Mutating a minibinder against a Thermococcus CBS domain protein

The target is a CBS domain-containing protein from the archaeon Thermococcus. The binding site combines one face of a helix, partly acidic and partly hydrophobic, with neighbouring loops that offer isoleucines, basic side chains and exposed backbone.

Target sequence: MSRDRPPKERPKLNILKLSKMPIRLVMEKNFLRLSPDDKIEKLIKELEHQTCAVVTDDDGKLLGLISIDEIINLVIPPSDYILVGLDAIKEAHFDWDRPVSDIMNPRPIILSPNDSLGYALEMMLETGIKQFPVVDKKKTVLGTFSAQSIVRILRVFVR

Starting binder, 89 residues: SRELDEDEREQLITIIEYALQNLERNIRALAAAKRRGIGDGDYLGRLLRRKIRRNARFIRRQARRAPDLSEELLRRMERAFREAERELN

Folding the sequences together gives this model.
């Protein structure tokens, strides 16, 4: 079969069809999971390329989410200080033995595995939230959806 | 349609609160950009205005789904919408 002119023959991105895809097809199933009693030290050591960690009970039920926002808050002093920038960081006190439950967001916005990609994108766009746990009806965490998930979807169409 | 259960209502309130925080941040960003001379002809100025209009429409749409929002949340929404109108000109 002769070679086509590939640069002009890319698969077309169908926005309407893409927006209807269920989240279960694009969510990250290999997510970082922690117990509420896990220490901040463990969070820092194990968080490498992920932008969030999910905190669950022993049954895998959602207890909270730790995103980059929660991690940034570890280094910012109480809000009534006048200090800003690097000086504020110098005065921060780190307690690596604190449980992750102390810093997690206990009420993250969640997605269902059956939610559409279009709905998830609207949530991301309008709330400014970039990471979502995906949970079933029993509140069991099935995965995460993030801005990185969007990049993975788009890579199909670049090739 | 049926009434929202308590979990659904709590998530809707949470969605509105995050969207309000996002709107308030974009309003402040537009005000700051205007002080630097960034206007309607600049990409950043056009982007921030689109975000503000879209955020406001989204929040109004979500609020219609929850008839019993607290007076505190309603006042915060009204304040943010007035500030948005002022900054959009």
């Amino acid at each position: 079969m002769s070679r086509d002119r590939p640069p002009k023959e890319r698969p077309k991105l169908n926005i309407l069809k893409l927006s209807k895809m269920p989240i279960r097809l694009v969510m990250e199933k290999n997510f970082l999971r922690l117990s509420p009693d896990d220490k901040i030290e463990k969070l820092i050591k194990e968080l490498e390329h992920q932008t969030c960690a999910v905190v669950t009970d022993d049954d895998g039920k959602l207890l909270g989410l730790i995103s980059i926002d929660e991690i940034i808050n570890l280094v910012i002093p109480p809000s009534d200080y006048i200090l800003v920038g690097l000086d504020a960081i110098k005065e921060a006190h780190f307690d690596w033995d604190r449980p992750v439950s102390d810093i997690m967001n206990p009420r993250p916005i969640i997605l269902s595995p059956n939610d559409s990609l279009g709905y998830a994108l609207e949530m991301m766009l309008e709330t400014g939230i970039k990471q979502f746990p995906v949970v079933d009806k029993k509140k069991t965490v099935l995965g995460t959806f993030s801005a990185q998930s969007i990049v993975r979807i788009l890579r199909v169409f670049v090739r | 349609s049926r009434e929202l259960d308590e979990d659904e209502r709590e998530q809707l309130i949470t969605i509105i609160e995050y969207a309000l925080q996002n709107l308030e941040r974009n309003i402040r960003a537009l005000a700051a950009a205007k002080r630097r001379g960034i206007g309607d002809g600049d990409y950043l100025g056009r982007l921030l205005r689109r975000k503000i209009r879209r955020n406001a429409r989204f929040i109004r749409r979500q609020a219609r789904r929850a008839p019993d929002l607290s007076e505190e949340l309603l006042r915060r929404m009204e304040r943010a919408f007035r500030e948005a109108e002022r900054e959009l000109n």

All structures and binding outcomes here are computed, and none has been tested by experiment.

The binder uses two helices. On the first, Asp7 and Glu10 pair with the target's Lys139 and Arg107, Gln11 and Asn22 hydrogen-bond to target backbone, and Ile15 and Tyr18 cover the patch around Ile109. On the second, Phe58 lies against the target helix, while Arg54, Asn55 and Arg61 engage its Glu122 and Glu126. Each candidate is compared with the parent sequence, the best design up to that point. Mutated residues are always the binder's, and their partners are the target's.

The first candidate changes Arg54 to Gln and Arg61 to Val, and is predicted to leave the complex about as stable as before. Arg54 lies against Leu125 and forms a salt bridge with Glu126, which glutamine only grazes. Valine gives up the Arg61 bridge to Glu122. These charge pairs appear dispensable, perhaps because water competes for them. The parent sequence stays.

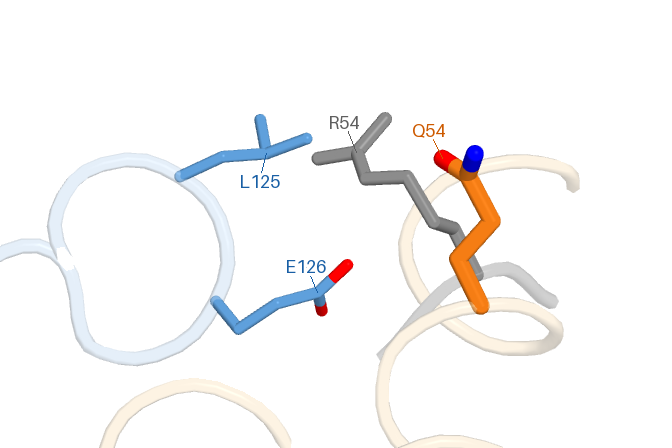
Arg54 to Gln near Leu125 and Glu126, with the old side chain gray, the new one orange and target residues blue. The close-ups each come from a single predicted structure, whose polar contacts are dashed; the discussion ignores those that don't recur across predictions.

Asp5 to Thr with Thr14 to Asn is predicted to stabilize the complex. Position 5 sits in a loop and has no lasting target contact either way. On the first helix, Thr14 only brushes Arg107 and Ile109, whereas the asparagine amide hydrogen-bonds to the Arg107 backbone. Asn55 also gains a bond to the Glu126 backbone, while Arg54 leaves Leu125. Asn14 is the likelier cause, though it is not tested alone. Both mutations enter the parent sequence.

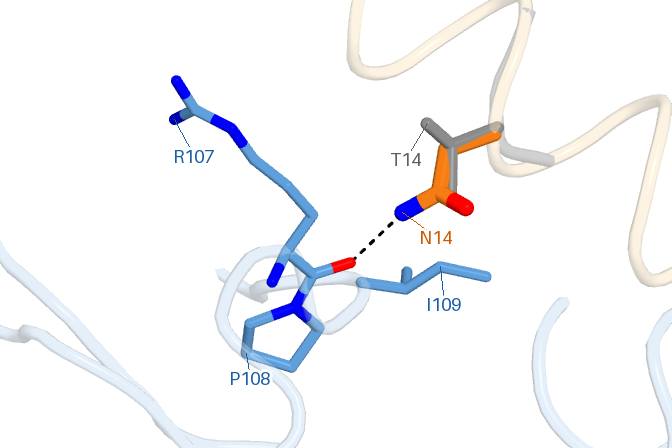
Thr14 to Asn beside the target's Arg107, Pro108 and Ile109.

Combining Gln11 to Arg with Phe58 to Val is predicted to destabilize the complex severely. In the parent sequence, Gln11 bonds to the Ile110 backbone and Phe58 covers Glu122, Met123 and Glu126. The candidate has no reliable modelled position, so its contacts cannot be read. Valine is probably too small to replace the ring, but either mutation could be responsible. Neither is kept.

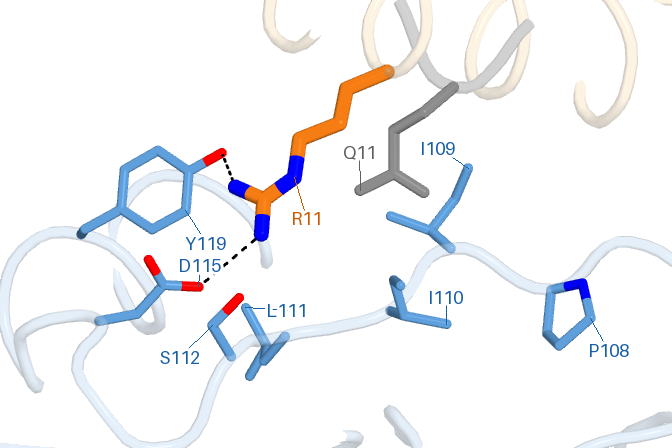
Gln11 to Arg with the target's Pro108, Ile109, Ile110 and Tyr119.

The next candidate carries Asn22 to Tyr, Asn55 to Arg and Phe58 to Met, and is predicted to destabilize the complex greatly. Asn22 bonds to the backbone of Leu125 and Glu126 at the end of the target helix, while tyrosine merely rests on Thr127 and Gly128. Arg55 reaches that backbone but loses the bond Asn55 makes to the Glu126 side chain. Met58 retains only Glu126, and the Asp7 bridge to Lys139 opens. With losses so scattered, no single mutation can be blamed, and all are dropped.

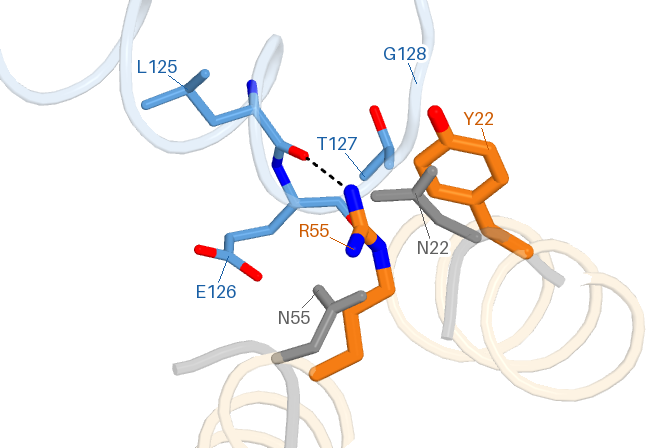
Asn22 to Tyr and Asn55 to Arg around the target's Leu125 to Gly128.

A large destabilization is predicted for Glu10 to Gln together with Ile15 to Arg. Gln10 still touches Arg107, without the salt bridge. Arg15 keeps the isoleucine's partners, Ile109 and Met123, and adds a hydrogen bond to Tyr119. Gln11 gains contacts too, although Asn55 loses its backbone bond. The added bonds may not repay the cost of bringing a charge onto a hydrophobic patch. The parent sequence is unchanged.

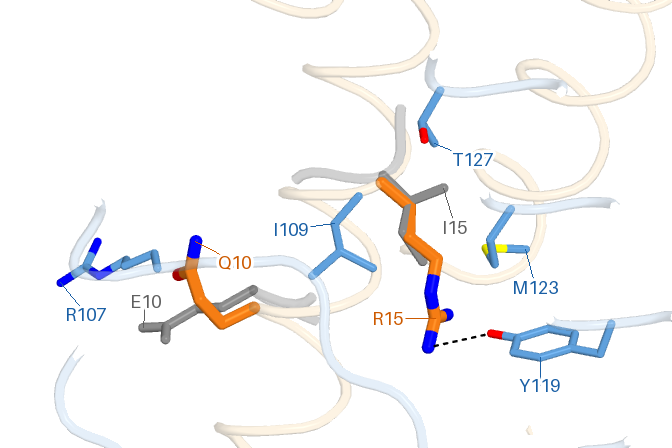
Ile15 to Arg and Glu10 to Gln with the target's Arg107, Ile109, Tyr119 and Met123.

With Glu10 to Trp and Arg25 to Gln, the predicted stability of the complex hardly moves. Tryptophan lies against Arg107 in place of the salt bridge, and position 25 gives up only a glancing contact with Gly128. An acid at position 10 thus seems optional, which points to Arg15 as the problem in the previous candidate. These mutations are not carried forward.

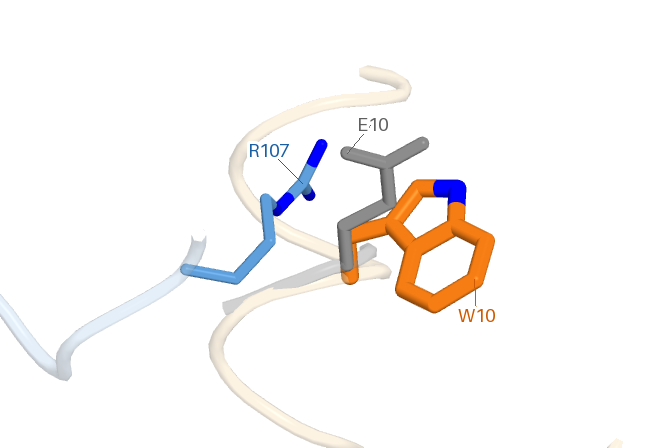
Glu10 to Trp next to the target's Arg107.

Gln11 to Trp, Arg54 to Lys and Arg61 to His are together predicted to destabilize the complex sharply. The bulky indole only skims Ile109, Ile110 and Tyr119, and the glutamine's backbone bond is gone. Lys54 preserves the bridge to Glu126, but His61 loses Glu122 and Asp7 loses Lys139. Since replacing both arginines was tolerated earlier, Trp11 is the main suspect. The set is discarded.

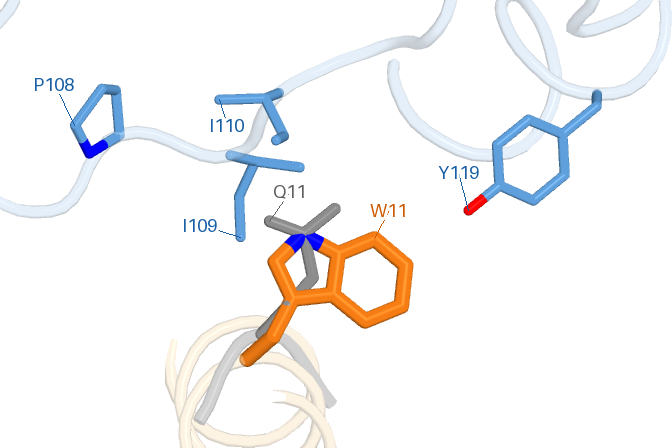
Gln11 to Trp near the target's Ile109, Ile110 and Tyr119.

Another candidate makes Glu10 to Asp, Asn14 to Phe and Tyr18 to Ile, and the complex is predicted to be greatly destabilized. Asp10 keeps the bridge to Arg107. Phe14 leans on Ile109, but its side chain cannot hydrogen-bond to the loop. Tyr18 bonds to Asn105 and spans Ile109, Thr127 and Ile129, of which isoleucine reaches only Thr127. Asn22 and Asn55 also lose backbone bonds, suggesting that the binder sits less snugly. The parent sequence stands.

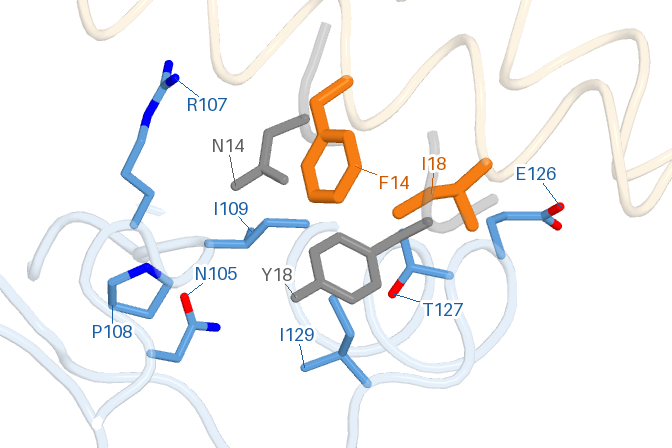
Tyr18 to Ile and Asn14 to Phe with the target's Asn105, Arg107, Ile109, Thr127 and Ile129.

Pairing Gln11 to Glu with Asn14 to Arg is predicted to destabilize the complex, though less drastically. Both new residues keep their backbone bonds, to Ile110 and Arg107 respectively. However, Arg14 puts its positive charge close to that of Arg107, a plausible source of repulsion. Asp7 also parts from Lys139, and Phe58 from Met123. Neither mutation is retained.

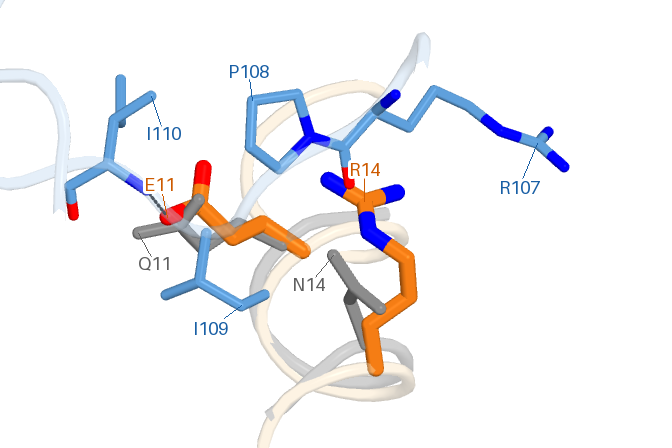
Asn14 to Arg and Gln11 to Glu along the target's Arg107 to Ile110.

For Glu10 to Gln, Ala19 to Asn and Phe58 to Met, the prediction is a severely destabilized complex. No dependable binding arrangement emerges. Ala19 sits just within reach of Glu126 and Thr127, so asparagine might crowd them, and position 58 again loses its ring. Both explanations are tentative, and the parent sequence stays.

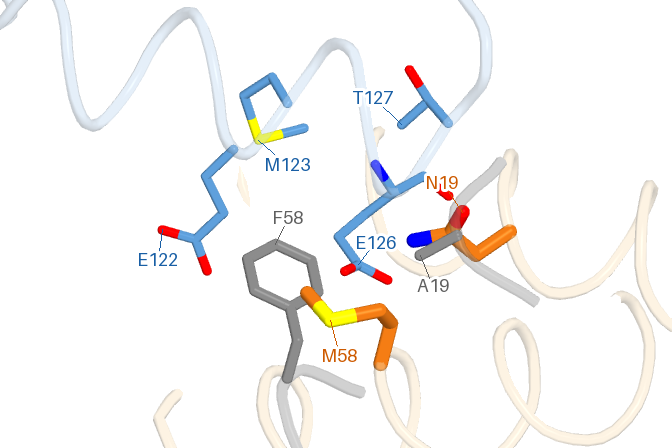
Phe58 to Met and Ala19 to Asn facing the target's Glu122, Met123, Glu126 and Thr127.

Changing Glu10 to Arg, Arg54 to Gln and Phe58 to Leu is predicted to destabilize the complex heavily. Again the binder cannot be placed with confidence. Gln54 was tolerated before, so suspicion falls on Arg10, which would face the like charge of Arg107, and on Leu58, which lacks the broad, flat face of phenylalanine. None is adopted.

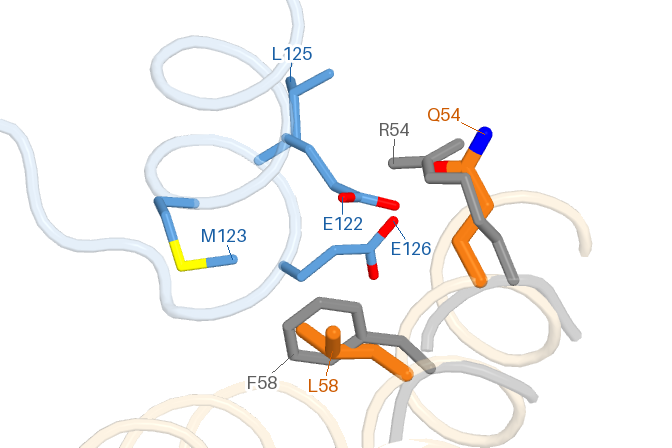
Phe58 to Leu and Arg54 to Gln, laid onto the earlier design's pose, with the target's Glu122, Met123, Leu125 and Glu126.

The candidate with Ile15 to Leu, Asn22 to Ala and Arg54 to His is predicted to destabilize the complex by a wide margin. Leucine holds Met123 but loses Ile109, which Asn14 now touches. Ala22 still meets Thr127 but has no amide for the backbone of Leu125 and Glu126. His54 makes only faint contact with Glu126, and Asn55 loses its backbone bond. Both packing and the hold on the helix end seem to suffer, and the candidate is set aside.

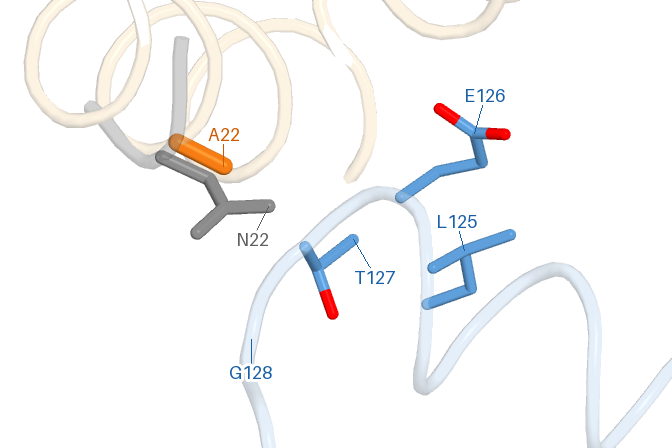
Asn22 to Ala beside the target's Leu125 to Gly128.

Introducing Tyr18 to His, Leu20 to Val and Gln21 to Ala is predicted to stabilize the complex. Histidine gives up the bond to Asn105 but still spans Ile109, Thr127 and Ile129, and Asn14 gains contact with Ile109. Positions 20 and 21 do not engage the target before or after. A smaller ring may let the helix settle better, or the other mutations may act through the binder's fold, but the contacts do not decide this. All three join the parent sequence.

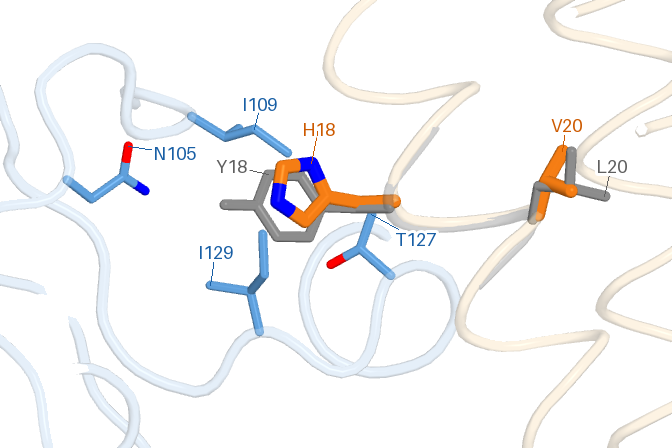
Tyr18 to His and Leu20 to Val, with the target's Asn105, Ile109, Thr127 and Ile129.

On this background, Glu10 to Asp, His18 to Asn and Asn55 to Leu are predicted to destabilize the complex greatly. Glu10 by now only grazes Arg107, and aspartate loses even that. Asn18 leaves Thr127 and bonds to Asn105 and the Arg107 backbone, while Leu55 trades its bonds to Glu126 for contact with Thr127. The binder shifts, and Asn14 loses both Arg107 and Ile109. New contacts, including a Glu17 bridge to Arg107, apparently fail to compensate. The parent sequence is retained.

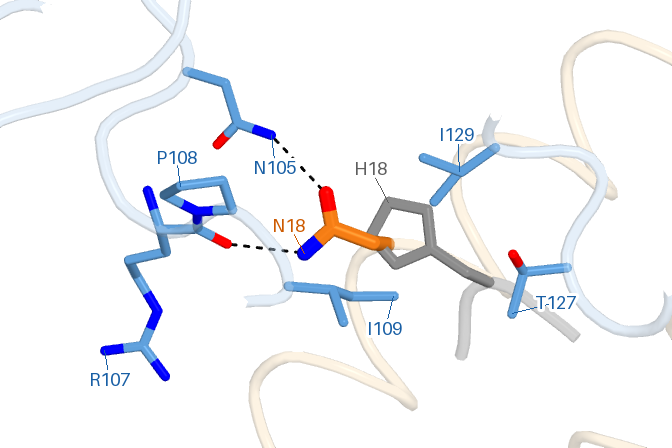
His18 to Asn among the target's Asn105, Arg107, Pro108, Ile109, Thr127 and Ile129.

Ile15 to Met, Ala19 to Ile and Arg54 to Thr give a large predicted destabilization. Methionine, like leucine, keeps Met123 and loses Ile109. Ile19 presses on Thr127, and Thr54 cannot form the salt bridge with Glu126. Gln11 and Asn14 also come off Ile109, and the Gln11 bond to Ile110 breaks, although Asn14 and Glu17 gain contacts with Arg107. The altered packing may pull the first helix off the loop. These mutations are dropped.

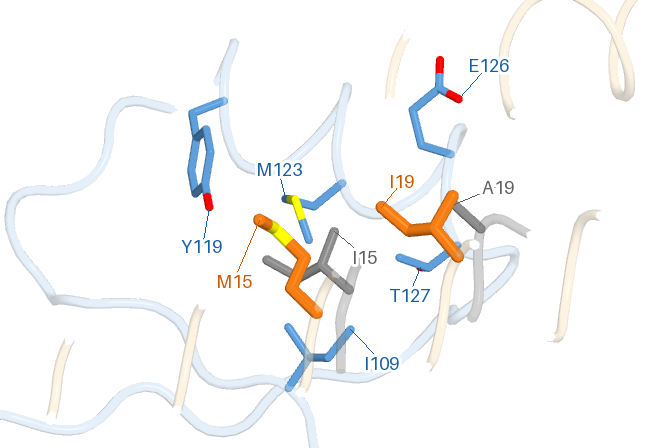
Ile15 to Met and Ala19 to Ile with the target's Ile109, Met123, Glu126 and Thr127.

Replacing Asn14 with Tyr and Phe58 with Asn is predicted to destabilize the complex severely. No trustworthy arrangement is found. Asn14 to Tyr removes the amide that bonds to the Arg107 backbone, and Phe58 to Asn puts a small polar group where a ring covered Met123. Either could account for the result, and the parent sequence stays.

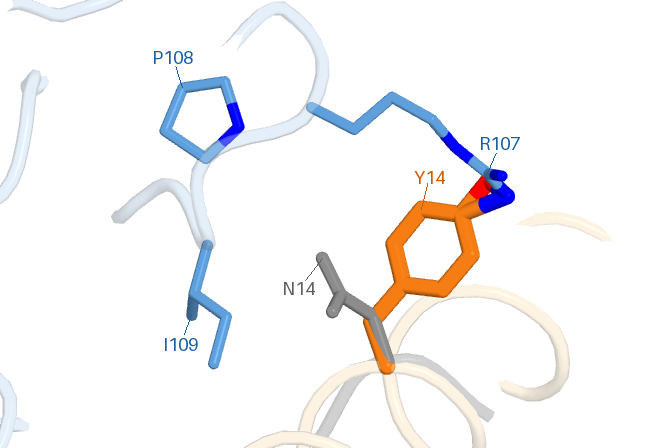
Asn14 to Tyr beside the target's Arg107, Pro108 and Ile109.

The best design therefore carries Asp5 to Thr, Thr14 to Asn, Tyr18 to His, Leu20 to Val and Gln21 to Ala. Its complex is predicted to be far more stable than the starting one, with a confidently modelled interface.

Final sequence: SRELTEDEREQLINIIEHAVANLERNIRALAAAKRRGIGDGDYLGRLLRRKIRRNARFIRRQARRAPDLSEELLRRMERAFREAERELN

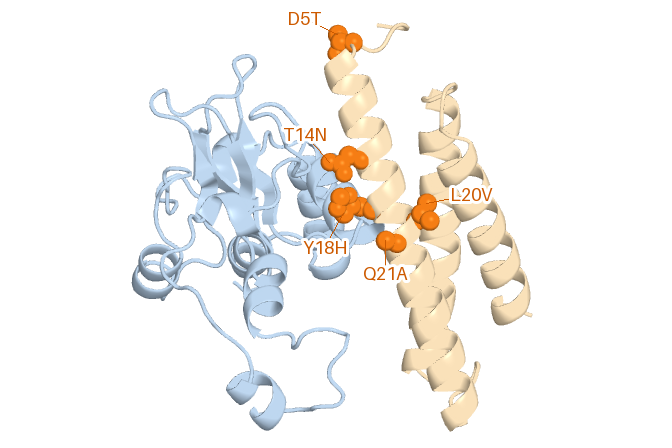
The whole final complex, with the target pale blue, the binder pale orange and side chains that differ from the start as orange spheres.

Because the mutations come in groups, the lessons for individual positions are inferences. The predictions favor a binder with isoleucine at 15, bridging the target's Ile109 and Met123, a ring such as histidine at 18 over Ile109, Thr127 and Ile129, and phenylalanine at 58 against the target helix. Every candidate that replaces Ile15 or Phe58 fares much worse. Around this packing, they favor neutral amides that bond to target backbone: Gln11 to Ile110, Asn14 to Arg107, Asn22 to Leu125 and Glu126, and Asn55 to Glu126.

The salt bridges from positions 10, 54 and 61 look negotiable, while the Asp7 bridge to Lys139 is lost only in poorer candidates and is never tested directly. The predictions argue against positive charge beside Arg107 or on the hydrophobic patch, aromatic rings in place of the amides, and larger side chains at Ala19.